Biochemist: Which surface does this 64-residue minibinder cover on its target, an AraC-type DNA-binding protein from Eubacteriales?

The target is: MLLRFHENDIESILTKDSTGNSVTEILNYLNRHYQSVTLREAAKHFGYSTSHFSTLIKESTGRTFLQIIRDIKLNQACHALRETSLSNLAICELVGYESPEHFMRTFKKTYGMTPGEYRKKNRE

The starting binder is: SPLSRLFFRMYMGYQNVLMIALEEEARRTAGFSAEEQRRRFEKIERESQRAFLEAFERVRKALQ

Computed backbone of the complex, before any changes:
């Protein structure tokens, strides 16, 4: 029973579903379009209803659509902090945050440090 | 499930590695046509995805 449940979870992650999409293909699309894509647009792109897409994402990744977009934006921000001298405001705009204050707060909550602290730690 | 959360965490790590590799390739191909760059980026993306899925499968088996 428990092993069958885990195997089904694993197969849903690794294999294409009845519409021909794999979780990895979906995540790659979100990673390319993270700055502006909506749940509705992504669902339409892959041929799902929004409710089915939302459920599929949550079951396959353990994250909601909005949590995934947030995680991608913050990951891109980390990359920019390591690889560029862009200001926090410029990085905020680059990754599609409307509010620098929200960006700073969410970044600190996620990584346990401010973007400035992250950059300083990763410069040395 | 715990496995789904592990998968997503590993996916994000793989995206970090891919991002770096694509930026290095973009620098190496600065004088190339857009189509030539696209072909090279696609190759890197395919190879990185294969490596990620192989790594995830290895971890999955170790948890069984």
């Amino acid at each position: 029973m428990l092993l069958r449940f885990h195997e089904n979870d694993i197969e849903s992650i690794l294999t294409k579903d009845s519409t021909g999409n794999s979780v990895t293909e979906i995540l790659n699309y979100l990673n390319r379009h993270y700055q502006s894509v909506t749940l509705r647009e992504a669902a339409k792109h892959f041929g799902y209803s929004t409710s089915h897409f939302s459920t599929l994402i949550k079951e396959s990744t353990g994250r909601t659509f909005l949590q995934i977009i947030r995680d991608i934006k913050l990951n891109q921000a980390c990359h920019a902090l390591r690889e560029t001298s862009l200001s926090n405001l410029a990085i905020c705009e680059l990754v599609g945050y409307e509010s620098p204050e929200h960006f700073m707060r969410t970044f600190k909550k996620t990584y346990g440090m401010t973007p400035g602290e992250y950059r300083k730690k990763n410069r040395e | 499930s715990p496995l789904s959360r592990l998968f997503f965490r590993m996916y994000m790590g793989y995206q970090n590695v891919l991002m770096i590799a694509l930026e290095e390739e973009a620098r190496r191909t600065a004088g190339f046509s857009a189509e030539e760059q696209r072909r090279r980026f696609e190759k890197i993306e395919r190879e990185s995805q294969r490596a990620f899925l192989e790594a995830f499968e290895r971890v999955r088996k170790a948890l069984q």

Structural biologist: A mostly helical one, including the target's hydrophobic I10, I13, L14, L27, I68 and I72 and its polar N28, N31 and N75. The binder's first helix makes most of the contacts, helped by the second. All structures and binding changes here are computed predictions, with nothing measured at the bench.

Biochemist: True or false: the Y11→G/Y14→H mutant binds about as well as the starting binder, our incumbent?

Structural biologist: False; it is predicted to bind far worse. On the first helix, Y11 rests against target L27 and hydrogen-bonds to the L27 and N28 backbone and the N28 side chain. Binder Y14 has no steady partner. The mutant cannot be placed reliably; losing Y11 is the likelier cause, though the mutations come together.

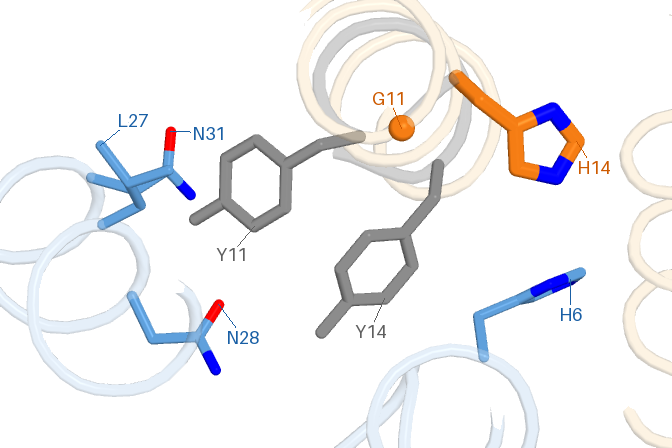
Y11→G/Y14→H near target H6, L27, N28 and N31, with old side chains gray, new ones orange and target residues blue. Each close-up shows one of several predicted models, with close polar atoms joined by dashes; the description keeps to bonds found in a majority of the models.

Biochemist: Weaker or stronger with Q49→I?

Structural biologist: Much weaker, by prediction. From the second helix, Q49 touches target T24 and hydrogen-bonds to target N28. Isoleucine leaves the binding mode uncertain, perhaps because a branched hydrocarbon suits this polar patch poorly.

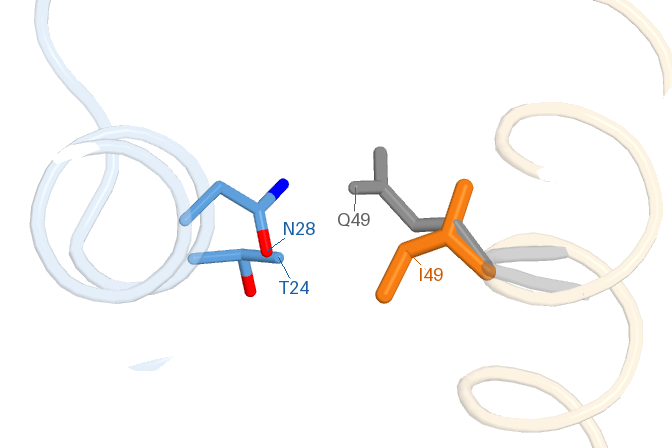
Q49→I laid onto the earlier pose, beside target T24 and N28.

Biochemist: Following Y11→F, how does the binder compare with the incumbent?

Structural biologist: Its predicted binding is far worse, and no convincing complex emerges. Phenylalanine keeps the ring that meets target L27 but lacks the hydroxyl, suggesting that tyrosine's hydrogen bonding matters here.

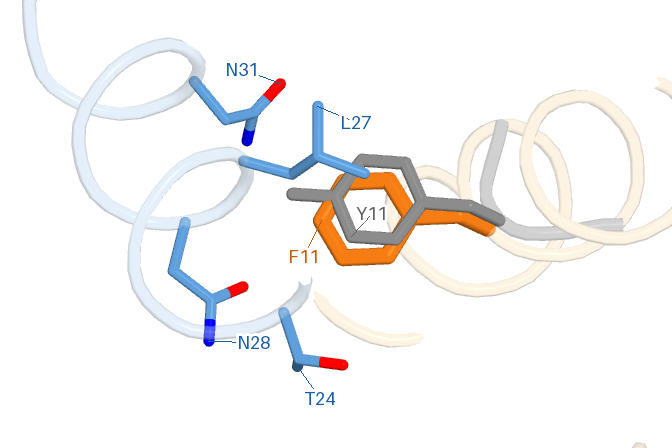
Y11→F with target T24, L27, N28 and N31.

Biochemist: Is it true that Y11→I/Q49→T leaves binding about equal?

Structural biologist: No, modelled binding falls sharply, with no dependable pose. Both original residues hydrogen-bond to target N28. Isoleucine's side chain cannot, and threonine may be too short, but their effects are inseparable here.

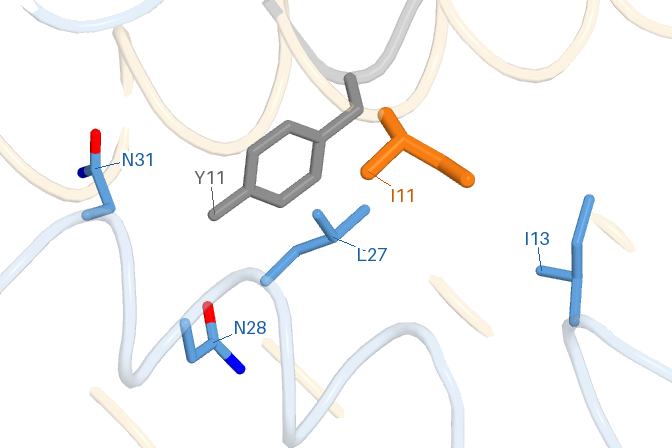
Y11→I with target I13, L27, N28 and N31.

Biochemist: Does Q15→L weaken or strengthen binding?

Structural biologist: It greatly weakens predicted binding. Q15, a helical turn beyond Y11, lies against target N31 and hydrogen-bonds to it. The mutant's placement is uncertain; leucine is similar in size, so the missing polar group is a plausible cause.

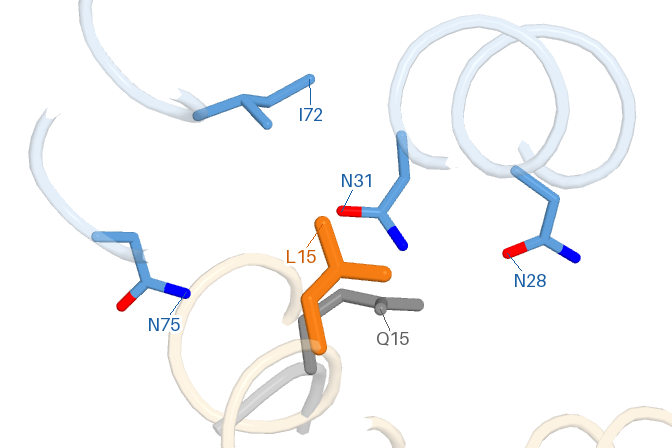
Q15→L with target N28, N31, I72 and N75.

Biochemist: How does Y11→T compare with the incumbent?

Structural biologist: It is expected to bind far worse, and finds no trustworthy fit. Threonine has a hydroxyl, but presumably holds it too near the helix to reach target L27 and N28.

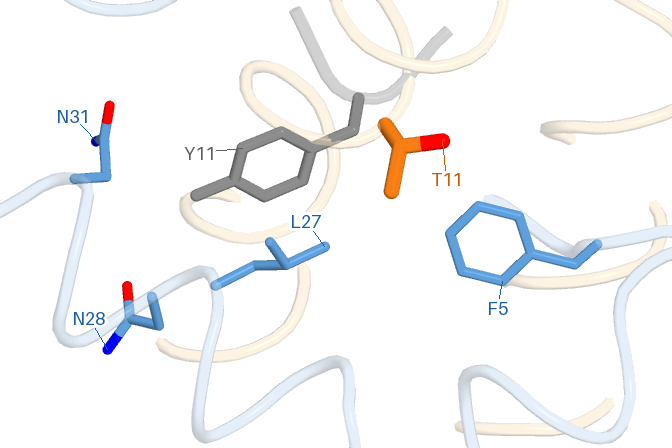
Y11→T with target F5, L27, N28 and N31.

Biochemist: Suppose I claim that I20→G makes little difference.

Structural biologist: The prediction disagrees: it binds better and becomes the incumbent. I20, on the first helix, only grazes target H79, and glycine makes no lasting contact. The contacts don't explain the gain.

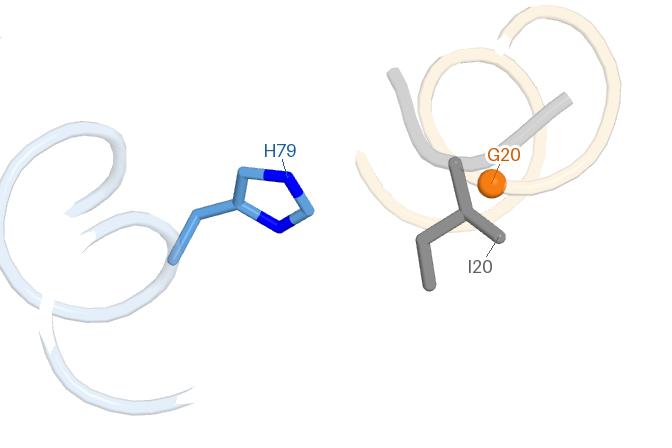
I20→G beside target H79.

Biochemist: Weaker or stronger when Y11→A is added?

Structural biologist: Far weaker in the model, with no reliable arrangement. A methyl group can presumably replace neither the ring against target L27 nor the hydrogen bonds around target N28.

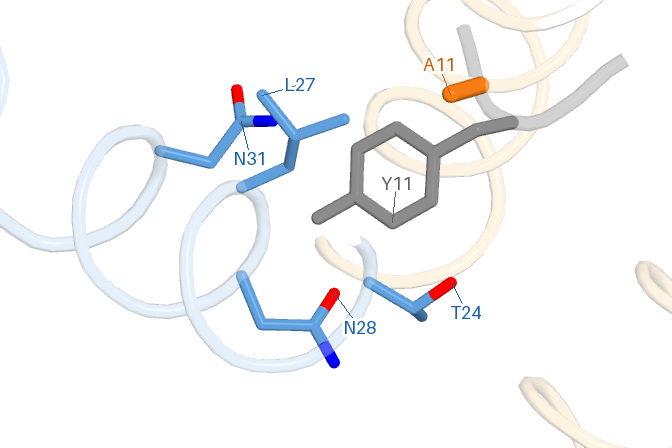
Y11→A with target T24, L27, N28 and N31.

Biochemist: Where does S1→F/F8→N stand against the incumbent?

Structural biologist: Far below it in predicted binding. At the binder's tip, S1 touches target F5 and hydrogen-bonds to target D9, while the first helix's F8 nestles among target L27, T61, R63, I68 and D71. The mutant has no credible pose. Small, polar asparagine may underfill that pocket, though either mutation could contribute.

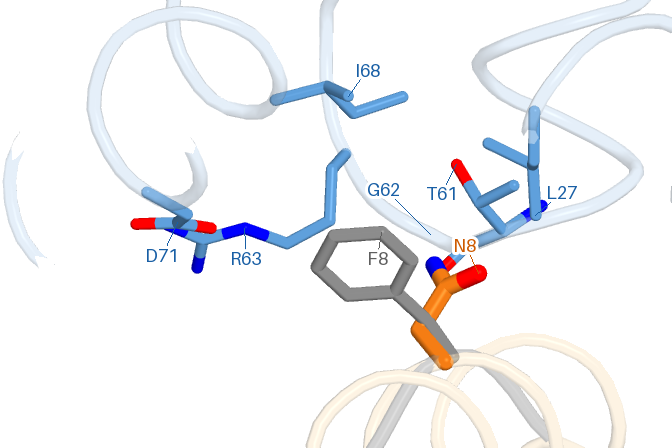
F8→N laid onto the earlier pose, among target L27, T61, R63, I68 and D71.

Biochemist: True or false: S4→H binds about as well as the incumbent?

Structural biologist: False; computed binding is worse. S4, early in the first helix, touches target T61 and hydrogen-bonds to the target's E59 backbone. Histidine keeps both, reaches target D9, I13 and S60, and hydrogen-bonds to target S12. Yet binder F8 loses touch with target T61, so the bulk may disturb neighbouring packing.

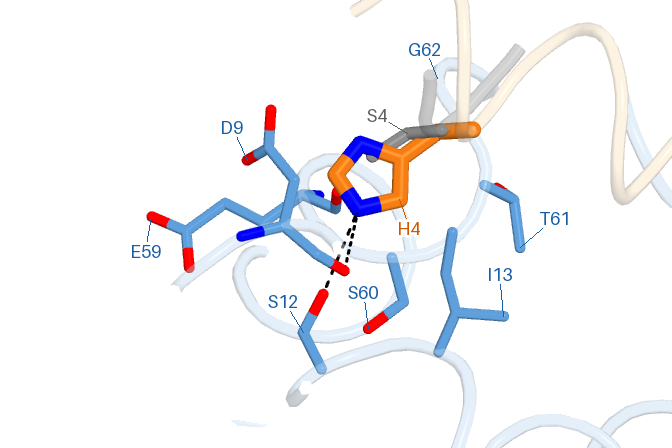
S4→H with target D9, S12, I13, E59, S60 and T61.

Biochemist: Is S4→A/F8→W weaker or stronger?

Structural biologist: Stronger by prediction, so both mutations join G20 in the incumbent. Alanine stays against target T61 but gives up the bond to target E59. Tryptophan retains phenylalanine's partners, reaches target I72 and hydrogen-bonds to target D71, while binder F7 gains contact with target V23. A larger ring with an NH donor plausibly suits this partly polar pocket, although neither mutation is tested alone.

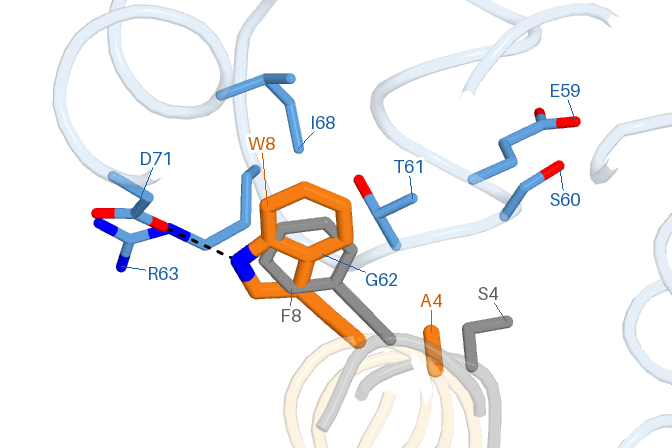
S4→A/F8→W with target E59, T61, R63, I68 and D71.

Biochemist: Following Q15→R/Q49→E, how does binding compare?

Structural biologist: It is predicted to improve, making this the incumbent. R15 keeps the hydrogen bond to target N28 and still touches target N31, whose hydrogen bond now comes from binder Y11 instead. Position 49 trades its bond to target N28 for contact with target T24. Both side chains remain long and polar, which may let the network rearrange favorably; the credit belongs to the pair.

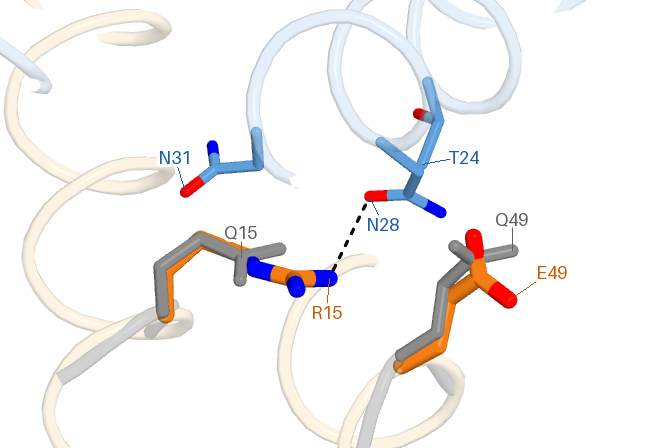
Q15→R/Q49→E with target T24, N28 and N31.

Biochemist: Would L3→K/F7→N and the incumbent bind about equally?

Structural biologist: No, the mutant is modelled to bind worse. On the first helix, K3 still meets target I10, as leucine does. F7 covers target I13, V23 and L27, whereas asparagine retains only I13 and adds a hydrogen bond to the target's S60 backbone. Among other shifts, binder M12 loses target I72. Reduced hydrophobic coverage is a reasonable, unisolated explanation.

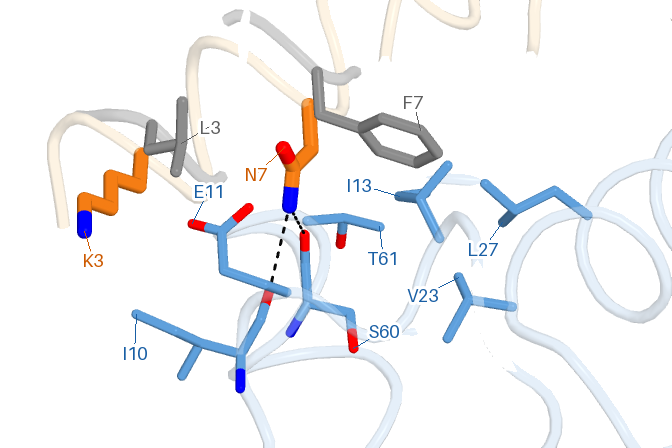
L3→K/F7→N with target I10, I13, V23, L27 and S60.

Biochemist: Weaker or stronger with M19→R/R60→K?

Structural biologist: Neither; predicted binding is similar, and the incumbent stays. R19 keeps methionine's contact with target H79 and adds a hydrogen bond there, but approaches the target's likewise positive R82. On the second helix, K60 lacks arginine's contacts with target F5, I10 and L14. The binder also shifts, so gains and losses may cancel.

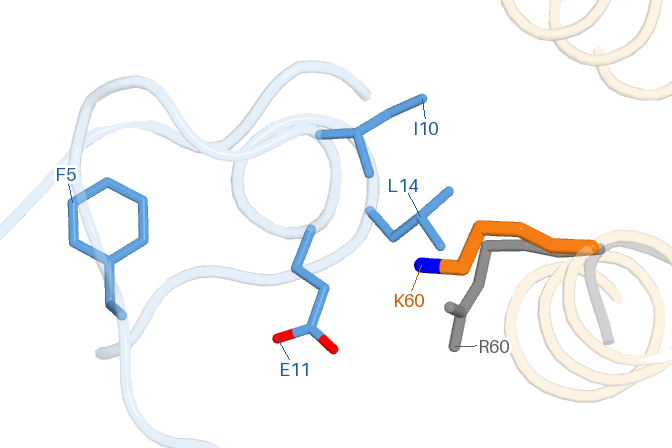
R60→K with target F5, I10, E11 and L14.

Biochemist: How does A4→S/E49→K fare against the incumbent?

Structural biologist: Far worse, the prediction says. Serine touches target T61 just as alanine does, but K49 loses target T24, and binder R60 loses target F5. Since earlier incumbents carry S4, I suspect the charge reversal, perhaps through repulsion from binder R15, though this pair cannot establish that.

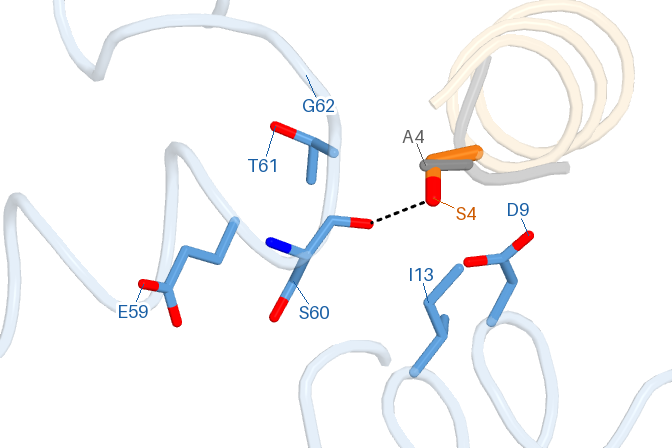
A4→S with target D9, I13, E59, S60 and T61.

Biochemist: True or false: N16→Y leaves binding about the same?

Structural biologist: False; expected binding is worse. N16, midway along the first helix, hydrogen-bonds to target N75. Tyrosine instead leans on target N75, C78 and H79, and binder M12 gains a backbone hydrogen bond with N75. The added contacts apparently don't make up for the small amide's fit.

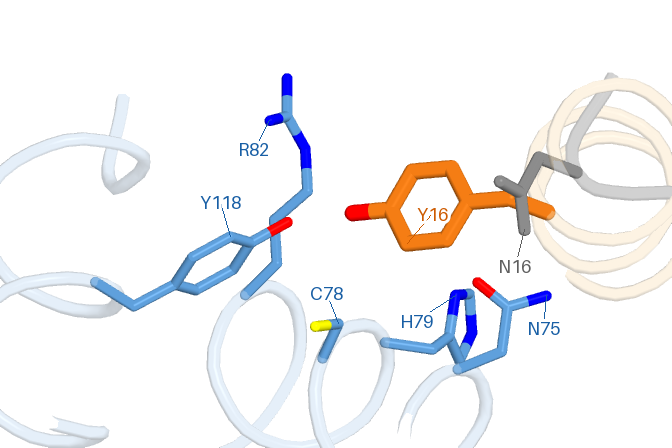
N16→Y with target N75, C78, H79, R82 and Y118.

Biochemist: Is F41→A weaker or stronger?

Structural biologist: Neither, as modelled, so it isn't kept. This second-helix position has no consistent target contact with either side chain, which may explain the tolerance despite small contact changes elsewhere.

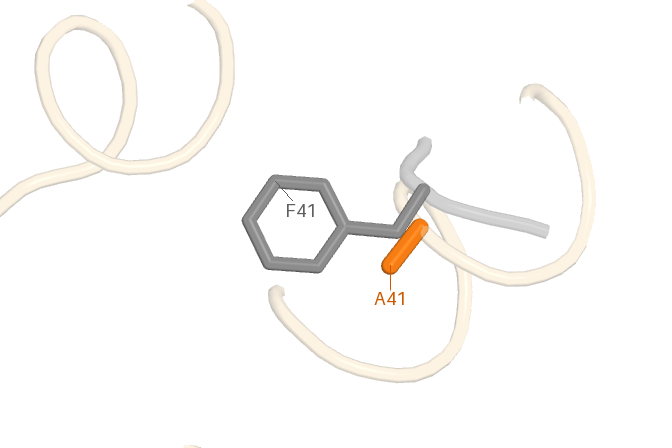
F41→A, with no target residue close enough to draw.

Biochemist: Which design is best overall?

Structural biologist: The one carrying S4→A/F8→W/Q15→R/I20→G/Q49→E. It is predicted to bind far better than the start, with a confidently modelled interface.

Its sequence is: SPLARLFWRMYMGYRNVLMGALEEEARRTAGFSAEEQRRRFEKIERESERAFLEAFERVRKALQ

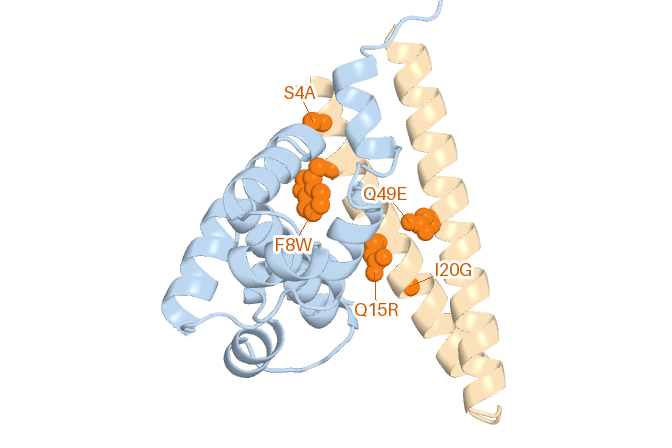
The final complex, target pale blue and binder pale orange, with side chains that differ from the start as orange spheres.

Biochemist: So what does this target want from a binder?

Structural biologist: The predictions favor tyrosine at binder position 11, with its ring against target L27 and hydrogen bonds around target N28 and N31; even phenylalanine falls far short. Nearby, they favor long polar residues at 15 and 49, with arginine and glutamate the best pair tried.

Mutations made in pairs suggest a hydrophobic ring at 7, facing target I13, V23 and L27, and a small residue at 4 alongside tryptophan at 8, which fills the pocket by target I68 and D71. Asparagine at 16 suits target N75, and glycine at 20 helps for unclear reasons.

The predictions argue against replacing Y11, putting hydrocarbon side chains at 15 or 49, and probably against lysine at 49 or small polar residues at 7 and 8. They also disfavor bulky rings at 4 and 16, even though these touch more of the target.